# Mutations of a minibinder against a Streptomyces venezuelae DUF3224 domain-containing protein

Target sequence: MELAPDFAAPAPVVRPQDPLPPDGVGDDYAGAIEAAGASCEYTIAYTNETTGAFVGYEFVDGTLDGRRGSFVLEQRGSFGADGVIECSCSVLSGSATGELAGLTGTGTFTAREGQPATPYSLAYALPD

Starting binder sequence: MKRKKKRYLIRIRVSLPDLEAEDEEPKEVEISFEVNAENAADAYQVARGVMAYYIRNPPKELKEYGGGKGNLHILSLSSSIEEIEEEE

The two are predicted to dock like this:
Amino acid sequence: MELAPDFAAPAPVVRPQDPLPPDGVGDDYAGAIEAAGASCEYTIAYTNETTGAFVGYEFVDGTLDGRRGSFVLEQRGSFGADGVIECSCSVLSGSATGELAGLTGTGTFTAREGQPATPYSLAYALPD
Amino acid sequence: MKRKKKRYLIRIRVSLPDLEAEDEEPKEVEISFEVNAENAADAYQVARGVMAYYIRNPPKELKEYGGGKGNLHILSLSSSIEEIEEEE
């Protein structure tokens, strides 16, 4: 029983992207973070068939520039009739653990239905 | 060369978290698949793409039950990623 198209099917092409184009005090998320595990949960409210908003939390566990720890990204986004998804995120204050304690950061992404997801971009800082 | 690939398991669950007057059956769909990637961050980008697809294209079974009034409904979408280790 197939509930969604295969990745080789006509569904949106989903594939890893090359490095993110970050600017800021820290490195990009994809280039600096090696997650041993990650999870994400969104609650999505639709205002009609093609528009709506979502909020969510993404948990990341791994290393950043050799520092081990975990952190939570608080995310908020929307999608409109033109098929554009826009999302902003930030490191949830107080969520970082281990050697990442005090981590702060913000990021955004955009995506369009029928195209590969844009790479996740995060500019971050550590207290020391 | 540092181009070796690893296997990752991606799980995506789509459900109707706000159906207090739902029928007797919970409504959810779970999708699992494997990704070959150099690291977990690359595998996660694939998972994000699939999640973005489901944000705009919820499974029909869930769309018909989520809220139900016109086009308004609420869905929960979650994902997880784990590196696959050989157990056998």

Nothing was tested in the laboratory, and all structures and effects on binding were computed.

## L72T/S76R/L77E

Binder loop residue L72 grazed target Y46. In the binder's third strand, S76 hydrogen-bonded to target E41, while L77 paired its backbone with target Y42 and packed against I44. The mutant was predicted to be less able to bind than the starting design and was discarded. No reliable pose emerged; a charge beside hydrophobic target I44 may have been unfavorable.

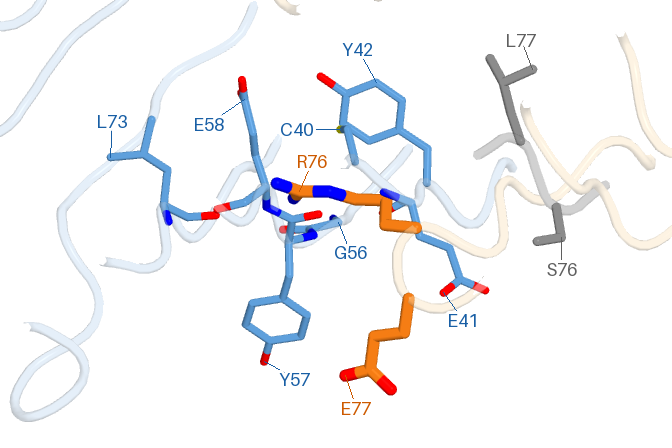
L77E and S76R, overlaid on the earlier pose near target E41, Y42 and E58, with old side chains gray, new ones orange and target residues blue. In every panel, a dashed line is a polar contact in that particular model; a bond that most other predictions lack is treated as absent in the text.

## N36Y/A40G/P58A/H73Y

Binder N36 and A40 had no stable contacts. Helical P58 and strand residue H73 lay against target Y46, with H73 also pairing backbones. Versus the running best, this mutant was probably the stronger binder, and it was carried forward. Binder Y73 kept the histidine's contacts, and in a shifted pose binder R48 gained hydrogen bonds to target Y42 and Y120. No single mutation could be credited.

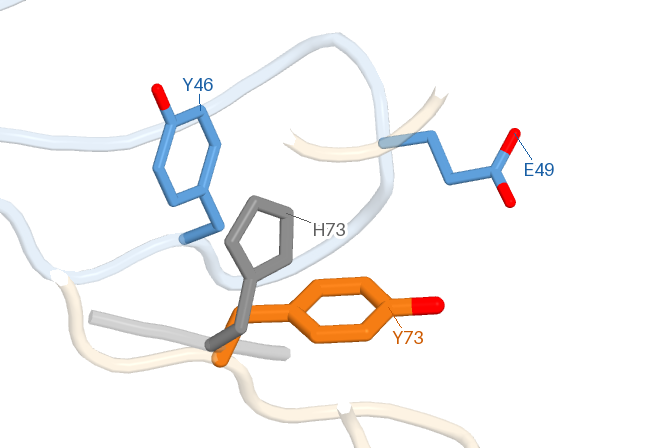
H73Y beside target Y46 and E49.

## A41S/R48N

In the binder helix, A41 brushed target I33, and R48 formed a salt bridge with target E58 and hydrogen bonds with Y42 and Y120. The predicted grip neither tightened nor loosened, so the running best stood. Binder S41 packed against target E34, and N48 against target F109. The arginine's polar contacts appeared dispensable.

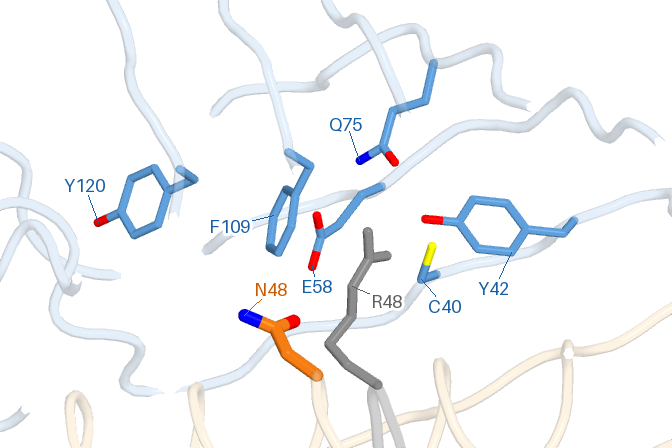
R48N among target Y42, E58, F109 and Y120.

## G40P/Y73K/L77A/I81V

Binder G40 lightly touched target A35, while strand residues Y73, L77 and I81 paired with and packed against target Y46, Y42 and A38, respectively. The mutant was expected to bind far less tightly and was dropped. It could not be placed with confidence. Proline lacks a backbone hydrogen donor and alanine offers less packing surface than leucine, so either may have contributed.

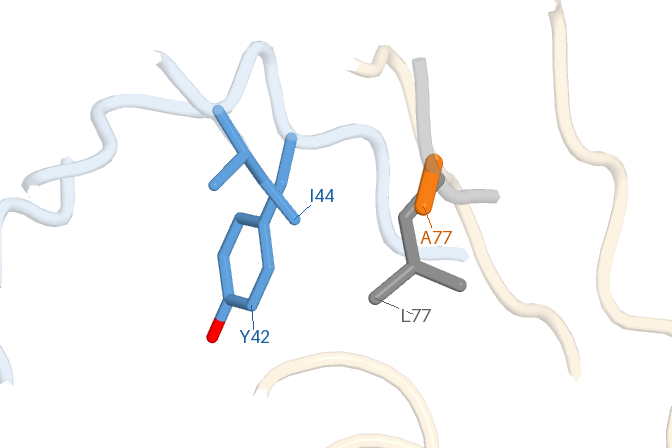
L77A, overlaid on the earlier pose beside target Y42 and I44.

## R48L/N71S/L77M

Binder R48 bridged to target E58, loop residue N71 skimmed target Y46 to N48, and L77 packed against target Y42 and I44. Put simply, the modelled mutant stuck less tightly, and it was rejected. The pose moved, binder L48 touched target A117, and M77 kept its backbone pairing but stopped packing against target Y42. Poorer strand packing or a wholly nonpolar residue near target E58 could have been responsible.

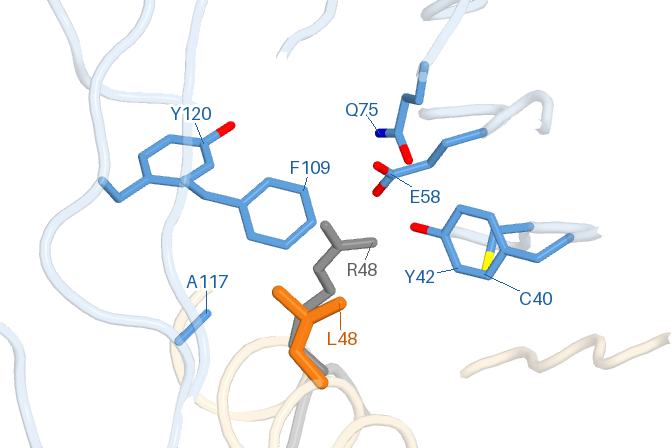
R48L near target E58, F109, A117 and Y120.

## Y44D/L72V/S76R

Helical binder Y44 packed against and hydrogen-bonded to target E58, whereas L72 and S76 only grazed target Y46 and Y42. With these mutations, predicted affinity held steady, leaving the running best unchanged. Binder D44 brought a like charge near target E58 without evident cost, and V72 and R76 remained peripheral. Tolerance of S76R here pointed toward L77E or L72T as the first mutant's liability.

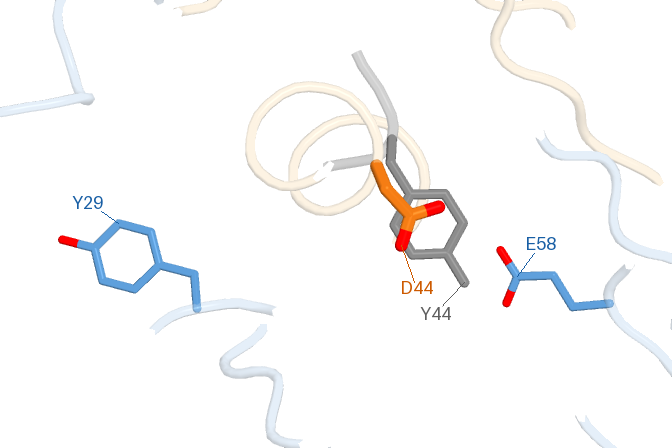
Y44D near target Y29 and E58.

## A47W/S80F

Binder A47, in the helix, made no lasting contact, and strand residue S80 rested on target S39. The mutant was predicted to be far better able to bind and became the running best. Binder W47 packed against target A38, S39, C40 and E58, F80 stayed on target S39, and G40 gained a backbone hydrogen bond to target A35. The large aromatic rings probably buried exposed surface along these small target residues, although their contributions were not separated.

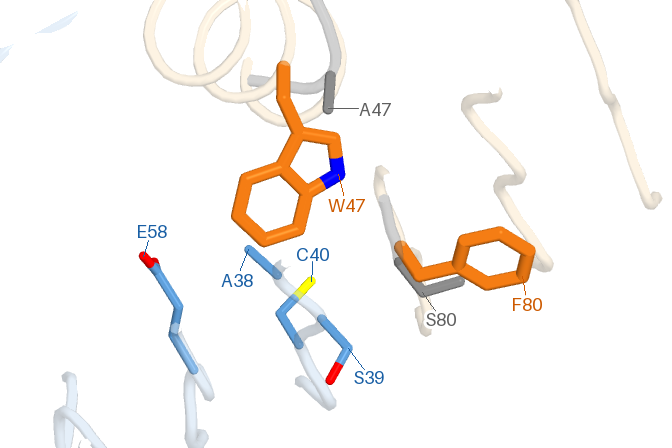
A47W and S80F against target A38, S39, C40 and E58.

## R56Y/Y73V/I81V/E82K

Helical binder R56 packed against target F79, G83 and I85 and formed a salt bridge with E113. In the binder strand, Y73 and I81 paired with target Y46 and A38, and E82 brushed target A36 and G37. This mutant was probably as good a binder as the running best, which was retained. Binder Y56 occupied the same site and hydrogen-bonded to target backbone, perhaps offsetting the lost salt bridge. Both valines preserved the strand pairing.

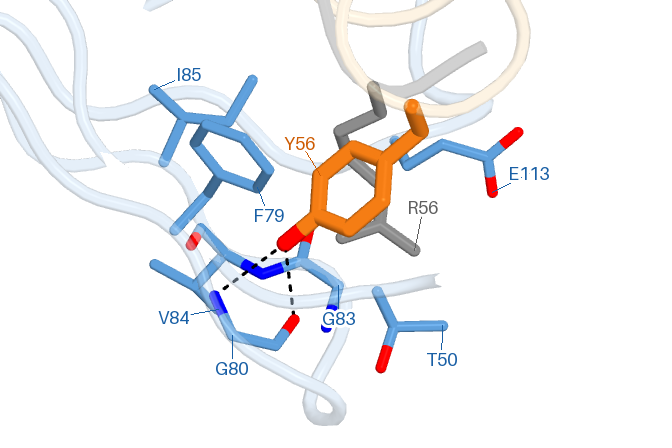
R56Y among target F79, G83, I85 and E113.

## A41V/R48Q

Binder A41 lay against target E34, while R48 bridged to target E58 and packed against F109. The computed grip was essentially unchanged, and neither mutation was kept. Binder V41 maintained its contact, and Q48 hydrogen-bonded to target E58 and touched T118. Again, a neutral polar side chain seemed sufficient at binder position 48.

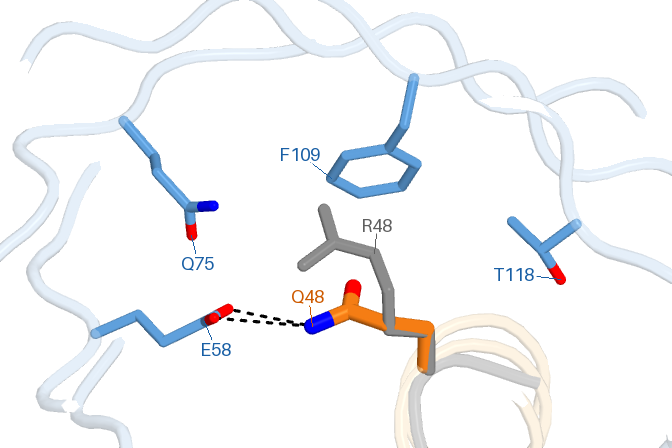
R48Q near target E58, F109 and T118.

## V29F/S78N

In the binder's second and third strands, V29 grazed target L3, and S78 grazed target C40 and E41. The mutant was expected to bind as well as the running best and did not replace it. Binder F29 reached target F7, and N78 hydrogen-bonded to target E41 and the C40 backbone. Such bonds may merely have replaced bonds to water.

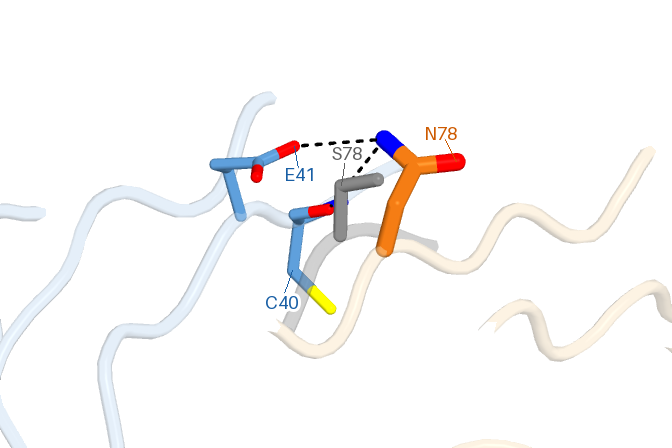
S78N beside target C40 and E41.

## E38P/D42P/Y44E/L75I

Binder loop residue E38 and helical D42 formed salt bridges with target R15. Binder Y44 packed against target I33, A35 and E58, and L75 paired with target I44. In short, the mutant was predicted to stick less tightly and was set aside. Both salt bridges vanished and binder E44 retained only a glancing contact, although I75 stayed paired. Since Y44D had been tolerated, albeit before W47 arrived, the prolines were plausible causes, through lost charge pairs or helix distortion.

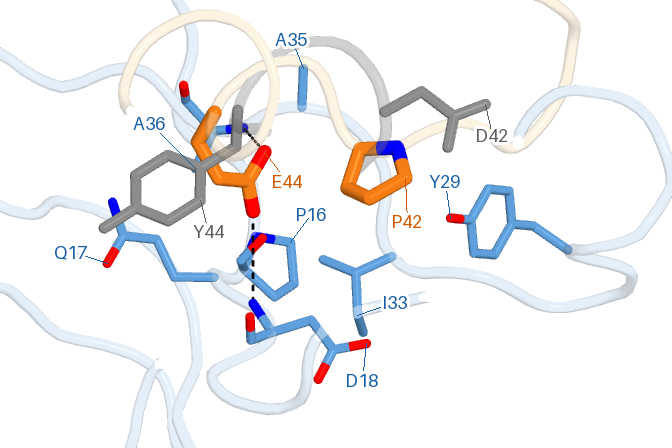
Y44E and D42P, with the old binder overlaid on the new pose, near target Y29, I33 and A35.

## G40K/R56K/Y73N

Binder G40 and Y73 made backbone hydrogen bonds with target A35 and Y46, and R56 occupied the site around target F79, I85 and E113. Modelled affinity stayed level after these mutations, which were not adopted. Binder K40 packed along target E34 to A36, K56 retained only target F79, and N73 stayed paired. Binder position 73 thus seemed to contribute mainly through its backbone.

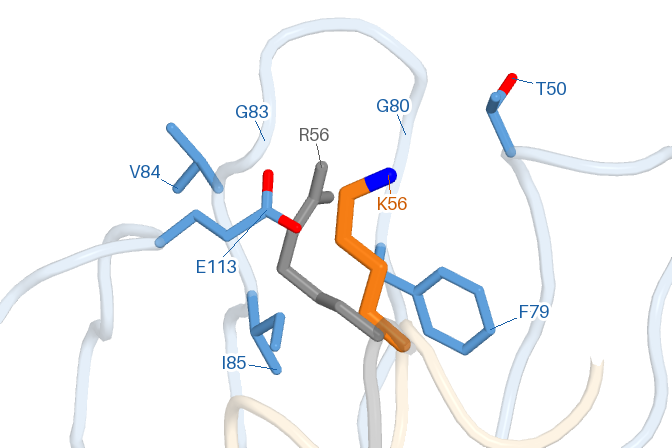
R56K near target F79, I85 and E113.

## P17T/Y54F/G66E

Binder P17, in the first strand, and helical G66 had no persistent contacts, while helical Y54 packed against target F7. The mutant was predicted to be better able to bind and took over as the running best. Binder T17 and E66 made no steady contacts either, and F54 only skimmed target Y46. Elsewhere, binder Y44 gained target F109, and Q45 engaged target A117 and T118. The mutated residues' contacts did not explain the gain, which may have reflected better strand and helix formation.

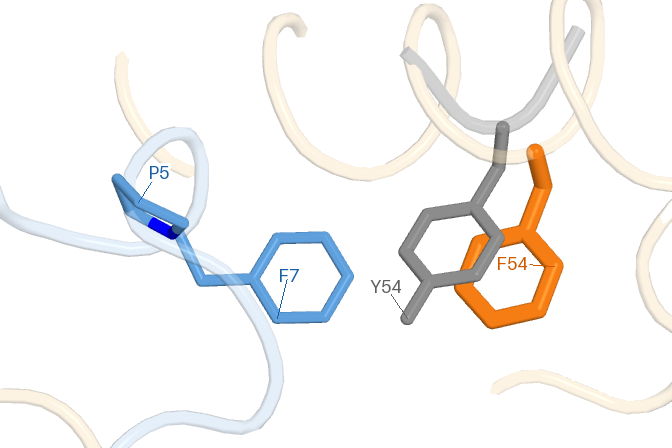
Y54F near target P5 and F7.

## Y8M/F33K/Y53M/L77R

Binder Y8 brushed target A35, F33 and Y53 lacked stable contacts, and L77 paired with and packed against target Y42. Versus the running best, this mutant was probably a much weaker binder, and it was discarded. In an altered pose, binder R77 lost the pairing and bridged to target D6, while M53 packed around target I85. Disrupted strand pairing was a likely cause, although F33K might also have disturbed the binder's fold.

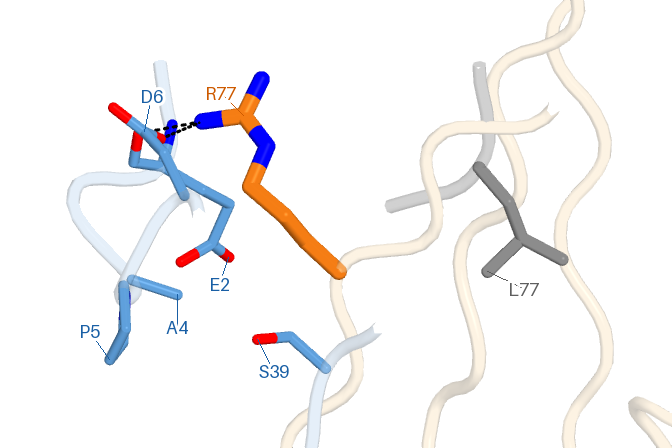
L77R, with the old binder overlaid on the new pose, near target D6 and S39.

## Q45M/P59E/E83Q

In the binder helix, Q45 packed against target A117 and T118 and hydrogen-bonded to the latter's backbone, while P59 lay against target Y46 and E49. Strand residue E83 paired with target A36. The predicted grip loosened greatly, and the running best remained. The pose shifted, binder M45 exchanged its contacts for target Y120, and Q83 stayed paired. Binder E59 lost contact with target E49, as did K63. Charge repulsion there, or methionine's inability to replace the hydrogen bond, may have been to blame.

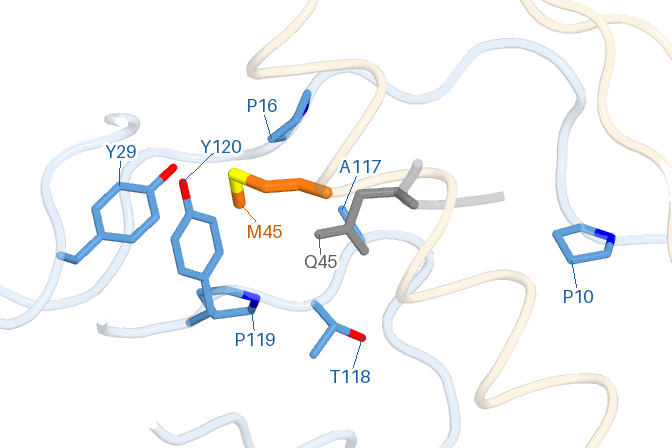
Q45M near target A117, T118 and Y120.

## Y8R/G40E/V46R/A52M

Binder Y8 grazed target A35, to which G40 made a backbone hydrogen bond. In the binder helix, V46 had no steady contact and A52 brushed target I85 and A111. The mutant was expected to bind less tightly and was not kept. The pose changed, neither new arginine made stable contact, and binder M52 packed against target I85 and A111. Binder E40 approached target E34; because lysine had been tolerated there, repulsion seemed a likelier problem than size.

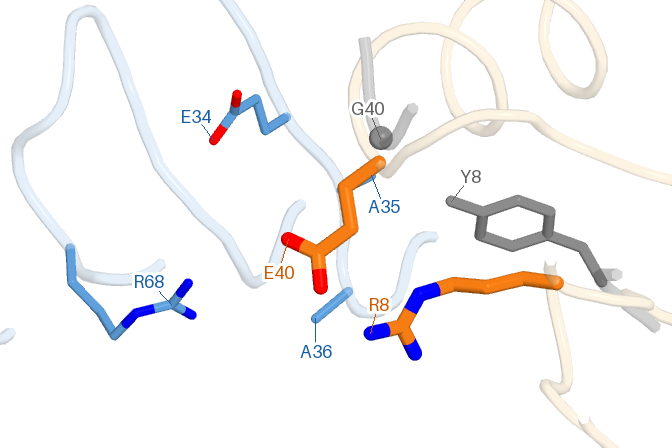
G40E and Y8R, with the old binder overlaid on the new pose, near target E34, A35 and A36.

## The final design and the target's preferences

The best design combined N36Y/A40G/P58A/H73Y, A47W/S80F and P17T/Y54F/G66E. It had a confidently modelled interface and was predicted to bind far better than the starting design.

Final binder sequence: MKRKKKRYLIRIRVSLTDLEAEDEEPKEVEISFEVYAENGADAYQVWRGVMAYFIRNAPKELKEYEGGKGNLYILSLSSFIEEIEEEE

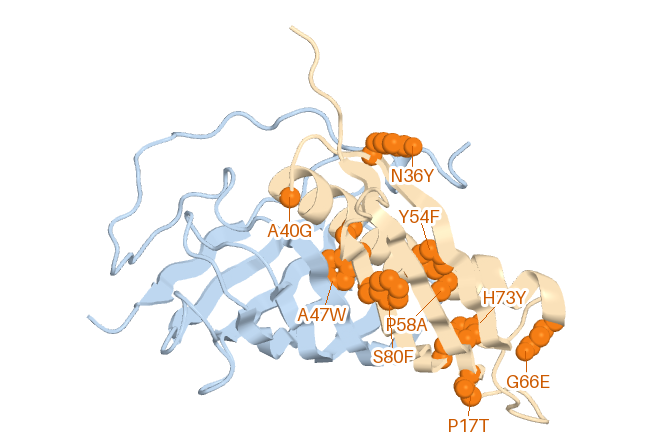
The final complex, with the target pale blue, the binder pale orange and side chains differing from the start as orange spheres.

The predictions favored a binder strand whose odd-numbered residues from 73 to 83 paired with the target backbone from Y46 to A36. Leucine was preferred at binder position 77, against target Y42: every mutant replacing it fared worse, though each carried other mutations. Binder positions 73, 76, 78 and 81 were more permissive.

The largest predicted gain came from aromatic residues at binder positions 47 and 80, around target A38 to C40. The binder helix also supplied hydrophobic M51 and I55, the latter against target I44, F79 and I85, and Q45 as a hydrogen-bond donor to target T118. Binder position 48 accepted several polar residues, and position 56 accepted arginine, lysine or tyrosine. With less certainty, because the mutations came in groups, the predictions disfavored prolines near the start of the binder helix and acidic residues at binder positions 40 and 59, close to target E34 and E49.